# A minibinder against N-alpha-acetyltransferase 50

The binder covered a patch of N-alpha-acetyltransferase 50 made of a helix bearing basic and aliphatic side chains, a short stretch of strand, and a loop displaying proline, tyrosine, arginine and leucine. All structures and binding outcomes described here were computed, and none was measured.

Target sequence: MKGSRIELGDVTPHNIKQLKRLNQVIFPVSYNDKFYKDVLEVGELAKLAYFNDIAVGAVCCRVDHSQNQKRLYIMTLGCLAPYRRLGIGTKMLNHVLNICEKDGTFDNIYLHVQISNESAIDFYRKFGFEIIETKKNYYKRIEPADAHVLQKNLKVPSGQNADVQKTDN

Starting binder, 76 residues: QDYDDEDGDYTMPLEFSVKRLSPTLYRFTLTFILRKGGVTSRRVISINVQIPGRLDPDVKLDYHIELIEAAERYLQ

Predicted structure:
Amino acid sequence: MKGSRIELGDVTPHNIKQLKRLNQVIFPVSYNDKFYKDVLEVGELAKLAYFNDIAVGAVCCRVDHSQNQKRLYIMTLGCLAPYRRLGIGTKMLNHVLNICEKDGTFDNIYLHVQISNESAIDFYRKFGFEIIETKKNYYKRIEPADAHVLQKNLKVPSGQNADVQKTDN
Amino acid sequence: QDYDDEDGDYTMPLEFSVKRLSPTLYRFTLTFILRKGGVTSRRVISINVQIPGRLDPDVKLDYHIELIEAAERYLQ
Repeated sequence: MKGSRIELGDVTPHNIKQLKRLNQVIFPVSYNDKFYKDVLEVGELAKLAYFNDIAVGAVCCRVDHSQNQKRLYIMTLGCLAPYRRLGIGTKMLNHVLNICEKDGTFDNIYLHVQISNESAIDFYRKFGFEIIETKKNYYKRIEPADAHVLQKNLKVPSGQNADVQKTDN
Repeated sequence: QDYDDEDGDYTMPLEFSVKRLSPTLYRFTLTFILRKGGVTSRRVISINVQIPGRLDPDVKLDYHIELIEAAERYLQ
């Protein structure tokens, strides 16, 4: 069989409605018009994932300059539930990690997940993300409201320093 | 409990297709694998839809999602 059944494509004004529709189905949180306006401005940090010629998933990220660091924030990454066994999430996350690798200036990449979302936590841990914090009442309109912060460090720290940082928190 | 979720029930799409039956009538078909109670089977579901205008990607996505949701109801 020639070609991949899963391809990533650009987010454009012509297809932004498909991204919005997918996000409404995939995620329990609603995103406002500003979110989608901003997504059109992030270039390769937002992608649609296609199964054959049908959009089934998406990733949306932004650059975040907080904690005196350059960080990549994953705002959304997911696909329609039945497509989870096809490696679509892996393809989207690898795309984002490759951007960070080629750029070379990001300190880390991070996201929030509901504390109950064990499948997402397991997924990100396979890629070297760790829970660095749990925020109480992070979500306003869904339960559980608490979120884990998952982070992958992209700069090469010493192993001893990384272990000490975990124990000090 | 997490043990059950690892080998649990699921649907897995194999093919989604659209066939034009007449100038305004379309058949949307989803073929999928259903695993429920340790039994795996191949299922096919379809809907016929009157679309008087152009079939564009947004409309196609909406019916794809509808069929996916119908397939997921087999797990309930």

At the start, the binder's helix lay across the target's helix and strand. Its Leu61 and Ile65 met the surface around target Arg21, its Asp62 paired with that arginine, and its His64 sat against target Ile54 and Tyr83. The binder's first strand ran beside the target loop, from Pro82 to Leu86. A script chose the edits, and each step was made on, and compared with, the baseline, meaning the best design up to that point.

## Around the target's Pro82 loop

I45V+I68V produced tighter predicted binding than the starting design. Binder position 45, in the third strand, made no lasting contact with the target as either residue. In the helix, Ile68 had rested on target Pro82 and Tyr83, whereas the shorter Val68 met only Pro82. The backbone of binder Pro57 also gained a hydrogen bond to target Gln18. A smaller side chain may have let the helix settle differently, but neither edit was tested alone. Both entered the baseline.

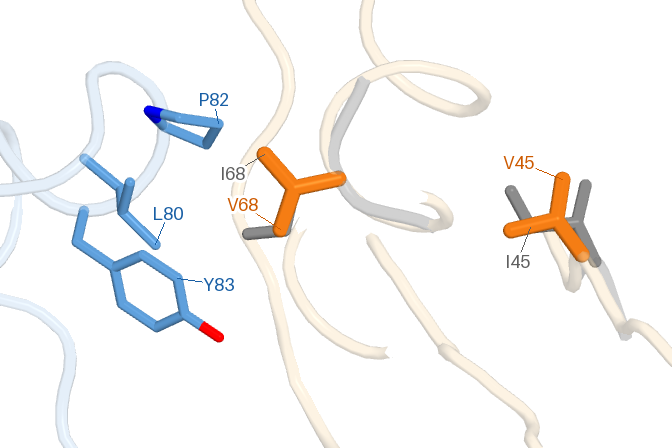
I68V and I45V are shown with target Leu80, Pro82 and Tyr83, with old side chains in gray, new ones in orange and target residues in blue. Each close-up shows one of several predicted models, with close polar atoms joined by dashes; the discussion ignores those that don't recur across predictions.

With Y3E+M12E, modelled binding moved upward. Binder Tyr3, in a loop, had only grazed target Arg85, and Glu3 made no persistent contact. In the first strand, Met12 had leaned on target Leu86; Glu12 kept that contact and added a salt bridge to Arg85. Elsewhere, binder Asp58 lost its salt bridge to target Lys17. Glutamate plausibly suited position 12 by offering both methylene groups for the leucine and a charge for the arginine, although Y3E may have contributed. The pair was carried forward.

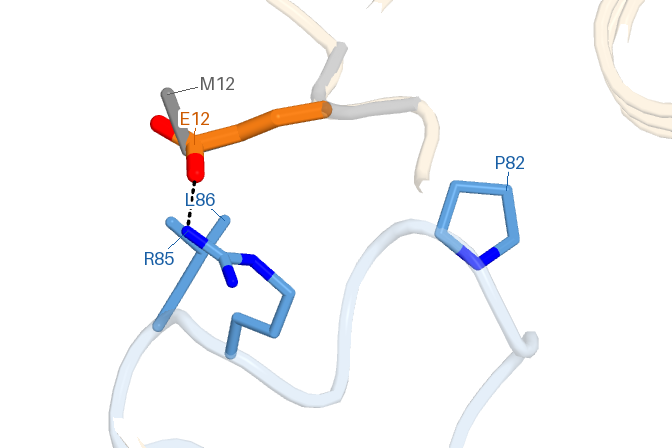
M12E is shown with target Pro82, Arg85 and Leu86.

The E12D variant was predicted to bind more weakly than the baseline. Aspartate still paired with target Arg85 and lay against it but, being one methylene shorter, no longer reached Leu86. That lost nonpolar contact may have mattered in this setting. Glu12 stayed.

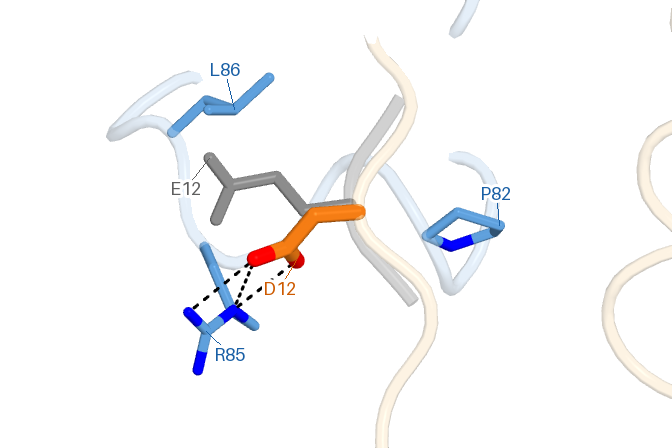
E12D is shown with target Pro82, Arg85 and Leu86.

## The binder's helix and amino terminus

D58E+H64N gave much looser predicted binding. Binder Glu58 lay against target Lys17 and Gln18, which Asp58 had only brushed. Asn64 preserved the histidine's contact with target Ile54 and its hydrogen bond to Tyr83, but no longer nestled against that tyrosine. Binder Ile65 traded target Arg21 for Leu80, and the Pro57 hydrogen bond to Gln18 disappeared. Removing the histidine ring could have unsettled the helix, though its effect could not be separated from that of D58E. Neither edit was kept.

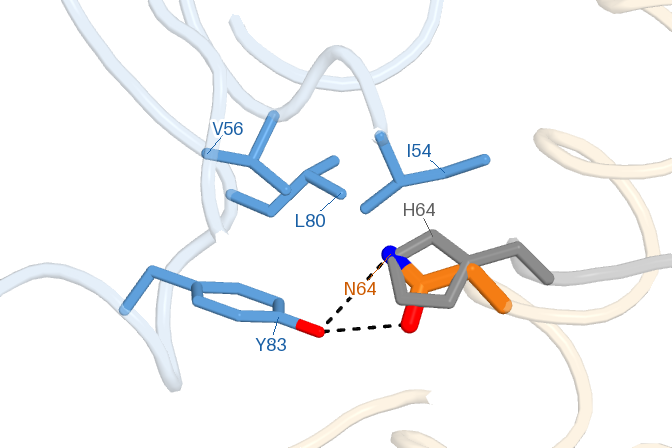
H64N is shown with target Ile54, Val56, Leu80 and Tyr83.

After E72K, computed binding fell relative to the baseline. Both glutamate and lysine at this helix position rested on target Pro82, and binder Asp58 even regained its salt bridge to Lys17, so the contacts did not explain the decline. A positive charge may have been less welcome near a loop that already carried Arg85. Glu72 was retained.

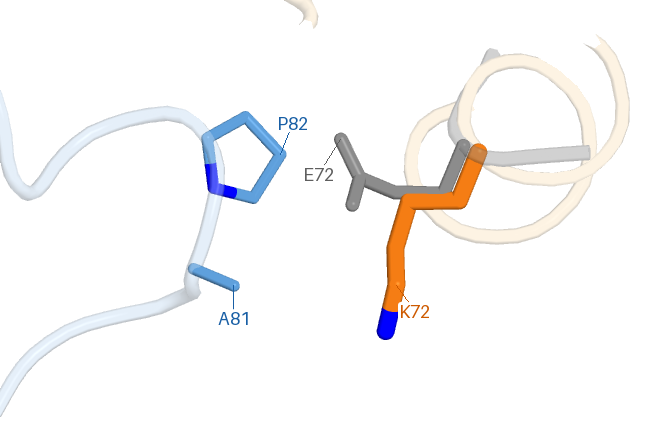
E72K is shown with target Ala81 and Pro82.

The D2G variant and the baseline were predicted to bind about equally. Binder position 2, in the amino-terminal loop, did not engage the target consistently as either residue, so deleting its side chain probably cost the interface little. The edit was not adopted.

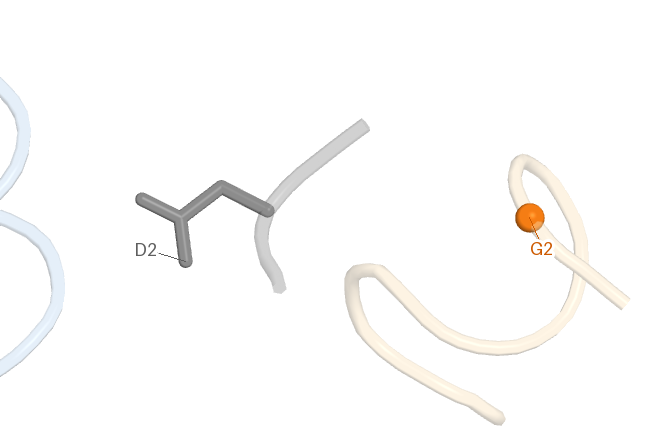
D2G is shown with the old binder laid onto the new pose, and no target residue is close enough to be drawn.

L61H+E69M produced roughly equivalent modelled binding. Binder Leu61 had lain among target Gln18, Arg21 and Leu22. His61 kept Gln18 and Leu22, gave up Arg21, and reached Ala55, hydrogen bonding to its backbone. The Pro57 bond to Gln18 was lost, while binder position 69 only skimmed target Val25 as either residue. The gains and losses may have cancelled, and the baseline stood.

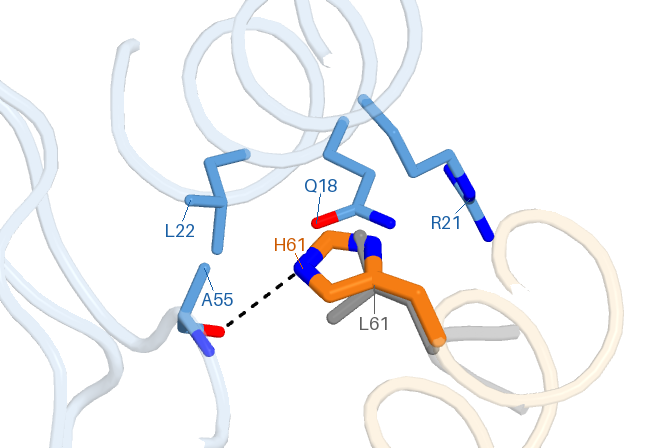
L61H is shown with target Gln18, Arg21, Leu22 and Ala55.

## The first strand beside Pro82

With T11V, predicted binding rose. Threonine and valine at this binder position each made only glancing contact with target Pro82, so the contacts offered no clear cause. Exchanging a hydroxyl for a methyl group, while keeping the branched shape that strands favor, may have suited the nonpolar proline ring. Val11 joined the baseline.

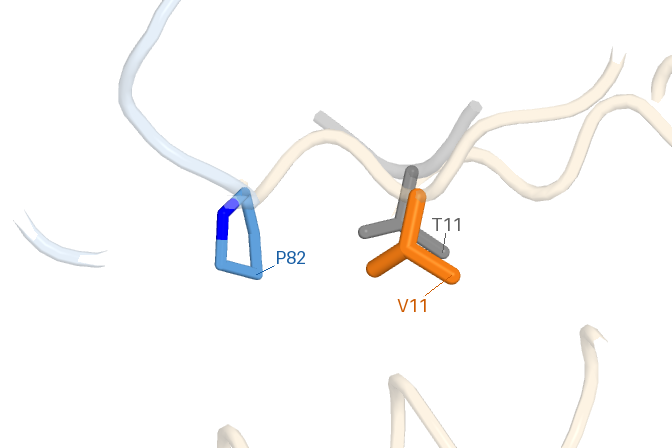
T11V is shown with target Pro82.

The P13A variant was computed to bind more tightly than the baseline. Like the proline it replaced, binder Ala13 sat against target Pro82 and Tyr83, and it added a hydrogen bond between its own backbone and that of Pro82. Proline has no amide hydrogen to donate, so alanine probably helped by supplying one while remaining small enough to fit. The edit was carried forward.

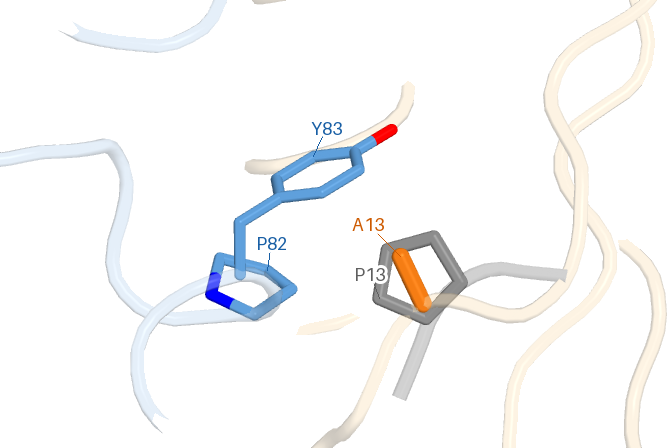
P13A is shown with target Pro82 and Tyr83.

## The site between Ile54 and Tyr83

H64R+E72A gave far looser predicted binding, and the binder could not be placed reliably on the target. The baseline had set His64 against target Ile54 and Tyr83 and Glu72 against Pro82, but no contacts could be trusted for their replacements. A long, charged arginine may have fitted poorly in this largely nonpolar site, although E72A could have shared responsibility. Both edits were dropped.

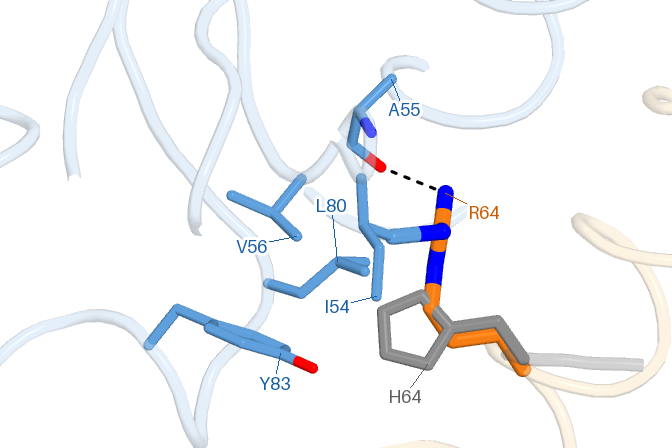
H64R is shown with target Ile54, Ala55, Val56, Leu80 and Tyr83.

After H64Y alone, modelled binding moved sharply downward. Binder Tyr64 still met target Ile54 and Tyr83, still hydrogen bonded to Tyr83, and also reached Val56, so no missing contact accounted for the loss. Taken with the asparagine and arginine variants, this suggested that the site depended on histidine's particular size and geometry, and that a hydrogen bond to Tyr83 was not enough. His64 stayed.

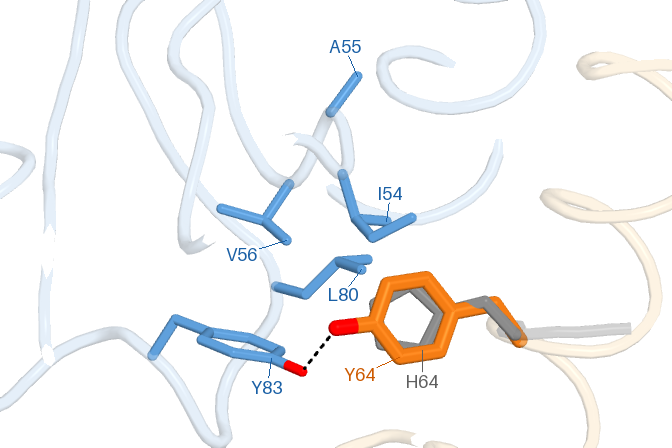
H64Y is shown with target Ile54, Ala55, Val56, Leu80 and Tyr83.

## Along the target's loop and helix

The Y10F+E12Q variant was predicted to bind about as well as the baseline. Binder Phe10 lost the contact that Tyr10 had made with target Arg85. Neutral Gln12 kept Leu86 but gave up the salt bridge to Arg85. These contacts with the arginine therefore seemed dispensable here, perhaps because exposed ion pairs compete with water. The edits were not kept.

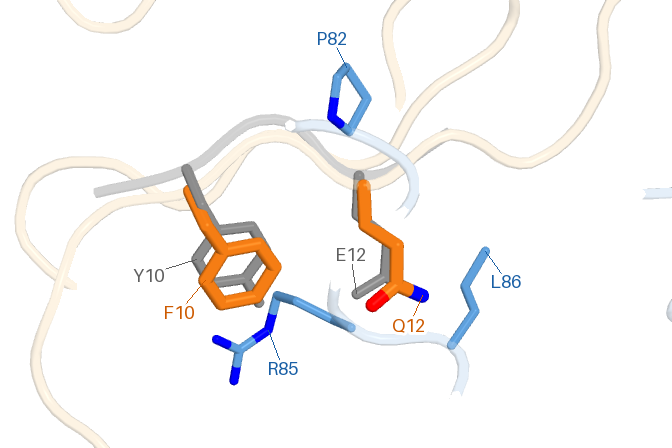
E12Q and Y10F are shown with target Pro82, Arg85 and Leu86.

P57Q produced essentially equivalent computed binding. In the binder's helix, Gln57 merely brushed target Gln18, to which the Pro57 backbone had hydrogen bonded, while binder Ile65 gained contact with target Leu80. Either the changes offset each other or the bond contributed little. Pro57 remained.

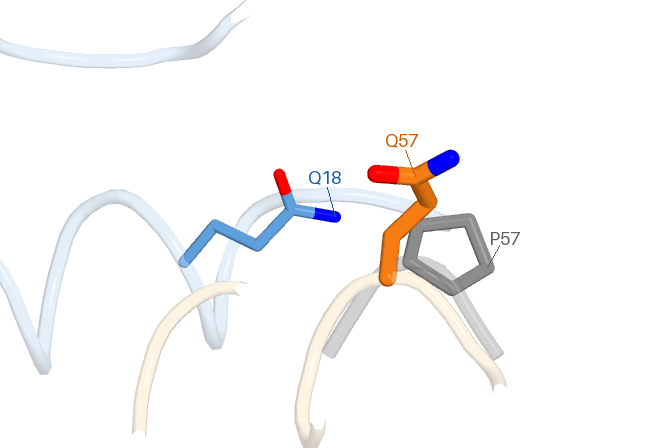
P57Q is shown with target Gln18.

With V11L+L30W, predicted binding moved neither up nor down appreciably. Binder Val11 by now rested on target Pro82, and Leu11 did the same. In the second strand, Leu30 had scarcely reached target Tyr83, whereas Trp30 hydrogen bonded to it and lay against Pro82. Binder Glu72 lost Pro82, and Asp58 replaced Pro57 as the hydrogen-bonding partner of target Gln18. The added bulk apparently redistributed contacts without a net benefit, and neither edit was adopted.

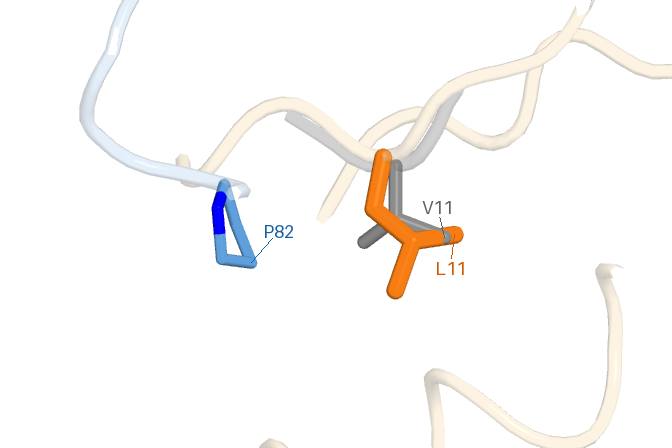
V11L is shown with target Pro82.

E12D, repeated on a baseline that now held Val11 and Ala13, was predicted to bind about the same. Binder Asp12 again kept the salt bridge to target Arg85 and lost Leu86. Since the same edit had been unfavorable earlier, the value of reaching Leu86 seemed to depend on context, and the neighboring edits may have made the strand less reliant on it. Glu12 was retained.

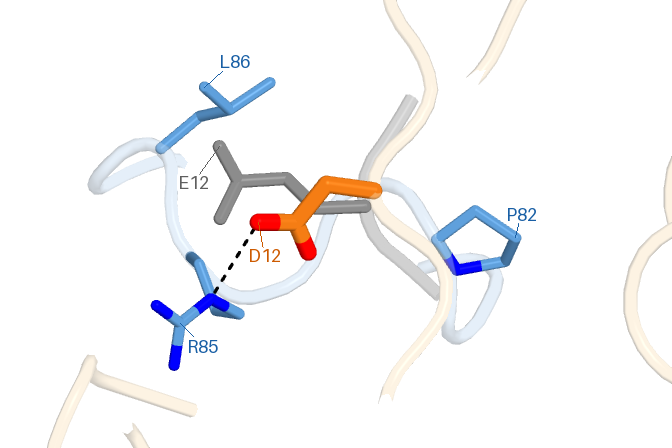
E12D is shown with target Pro82, Arg85 and Leu86.

## The resulting design and the target's preferences

The best design carried Y3E+T11V+M12E+P13A+I45V+I68V. It was predicted to bind far more tightly than the start, with a confidently modelled interface.

Final binder: QDEDDEDGDYVEALEFSVKRLSPTLYRFTLTFILRKGGVTSRRVVSINVQIPGRLDPDVKLDYHIELVEAAERYLQ

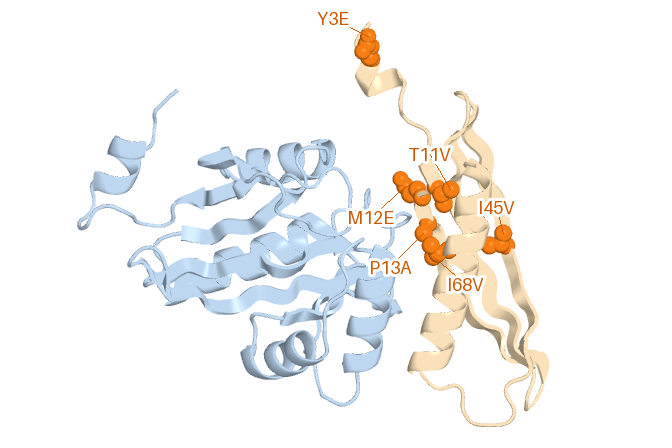
The whole final complex is shown with the target in pale blue, the binder in pale orange and the side chains that differ from the start as orange spheres.

Above all, the predictions favored histidine at binder position 64, against target Ile54 and Tyr83. Beside target Pro82, they favored a nonpolar residue such as valine at binder position 11 and a small residue with a free backbone amide at 13. Glutamate at 12 reached both target Arg85 and Leu86, although neither contact was indispensable in the later steps. Valine at 68 also suited Pro82, with the caveat that it arrived alongside I45V.

Against the target's helix, the favored design kept aliphatic binder residues at 61 and 65 and an acidic Asp62 opposite Arg21, while binder Phe16 covered target Ile54. Of these positions only 61 was varied, and it tolerated histidine in a paired edit. The predictions argued against replacing His64, even with a residue that made additional contacts, and against proline at 13 or lysine at 72.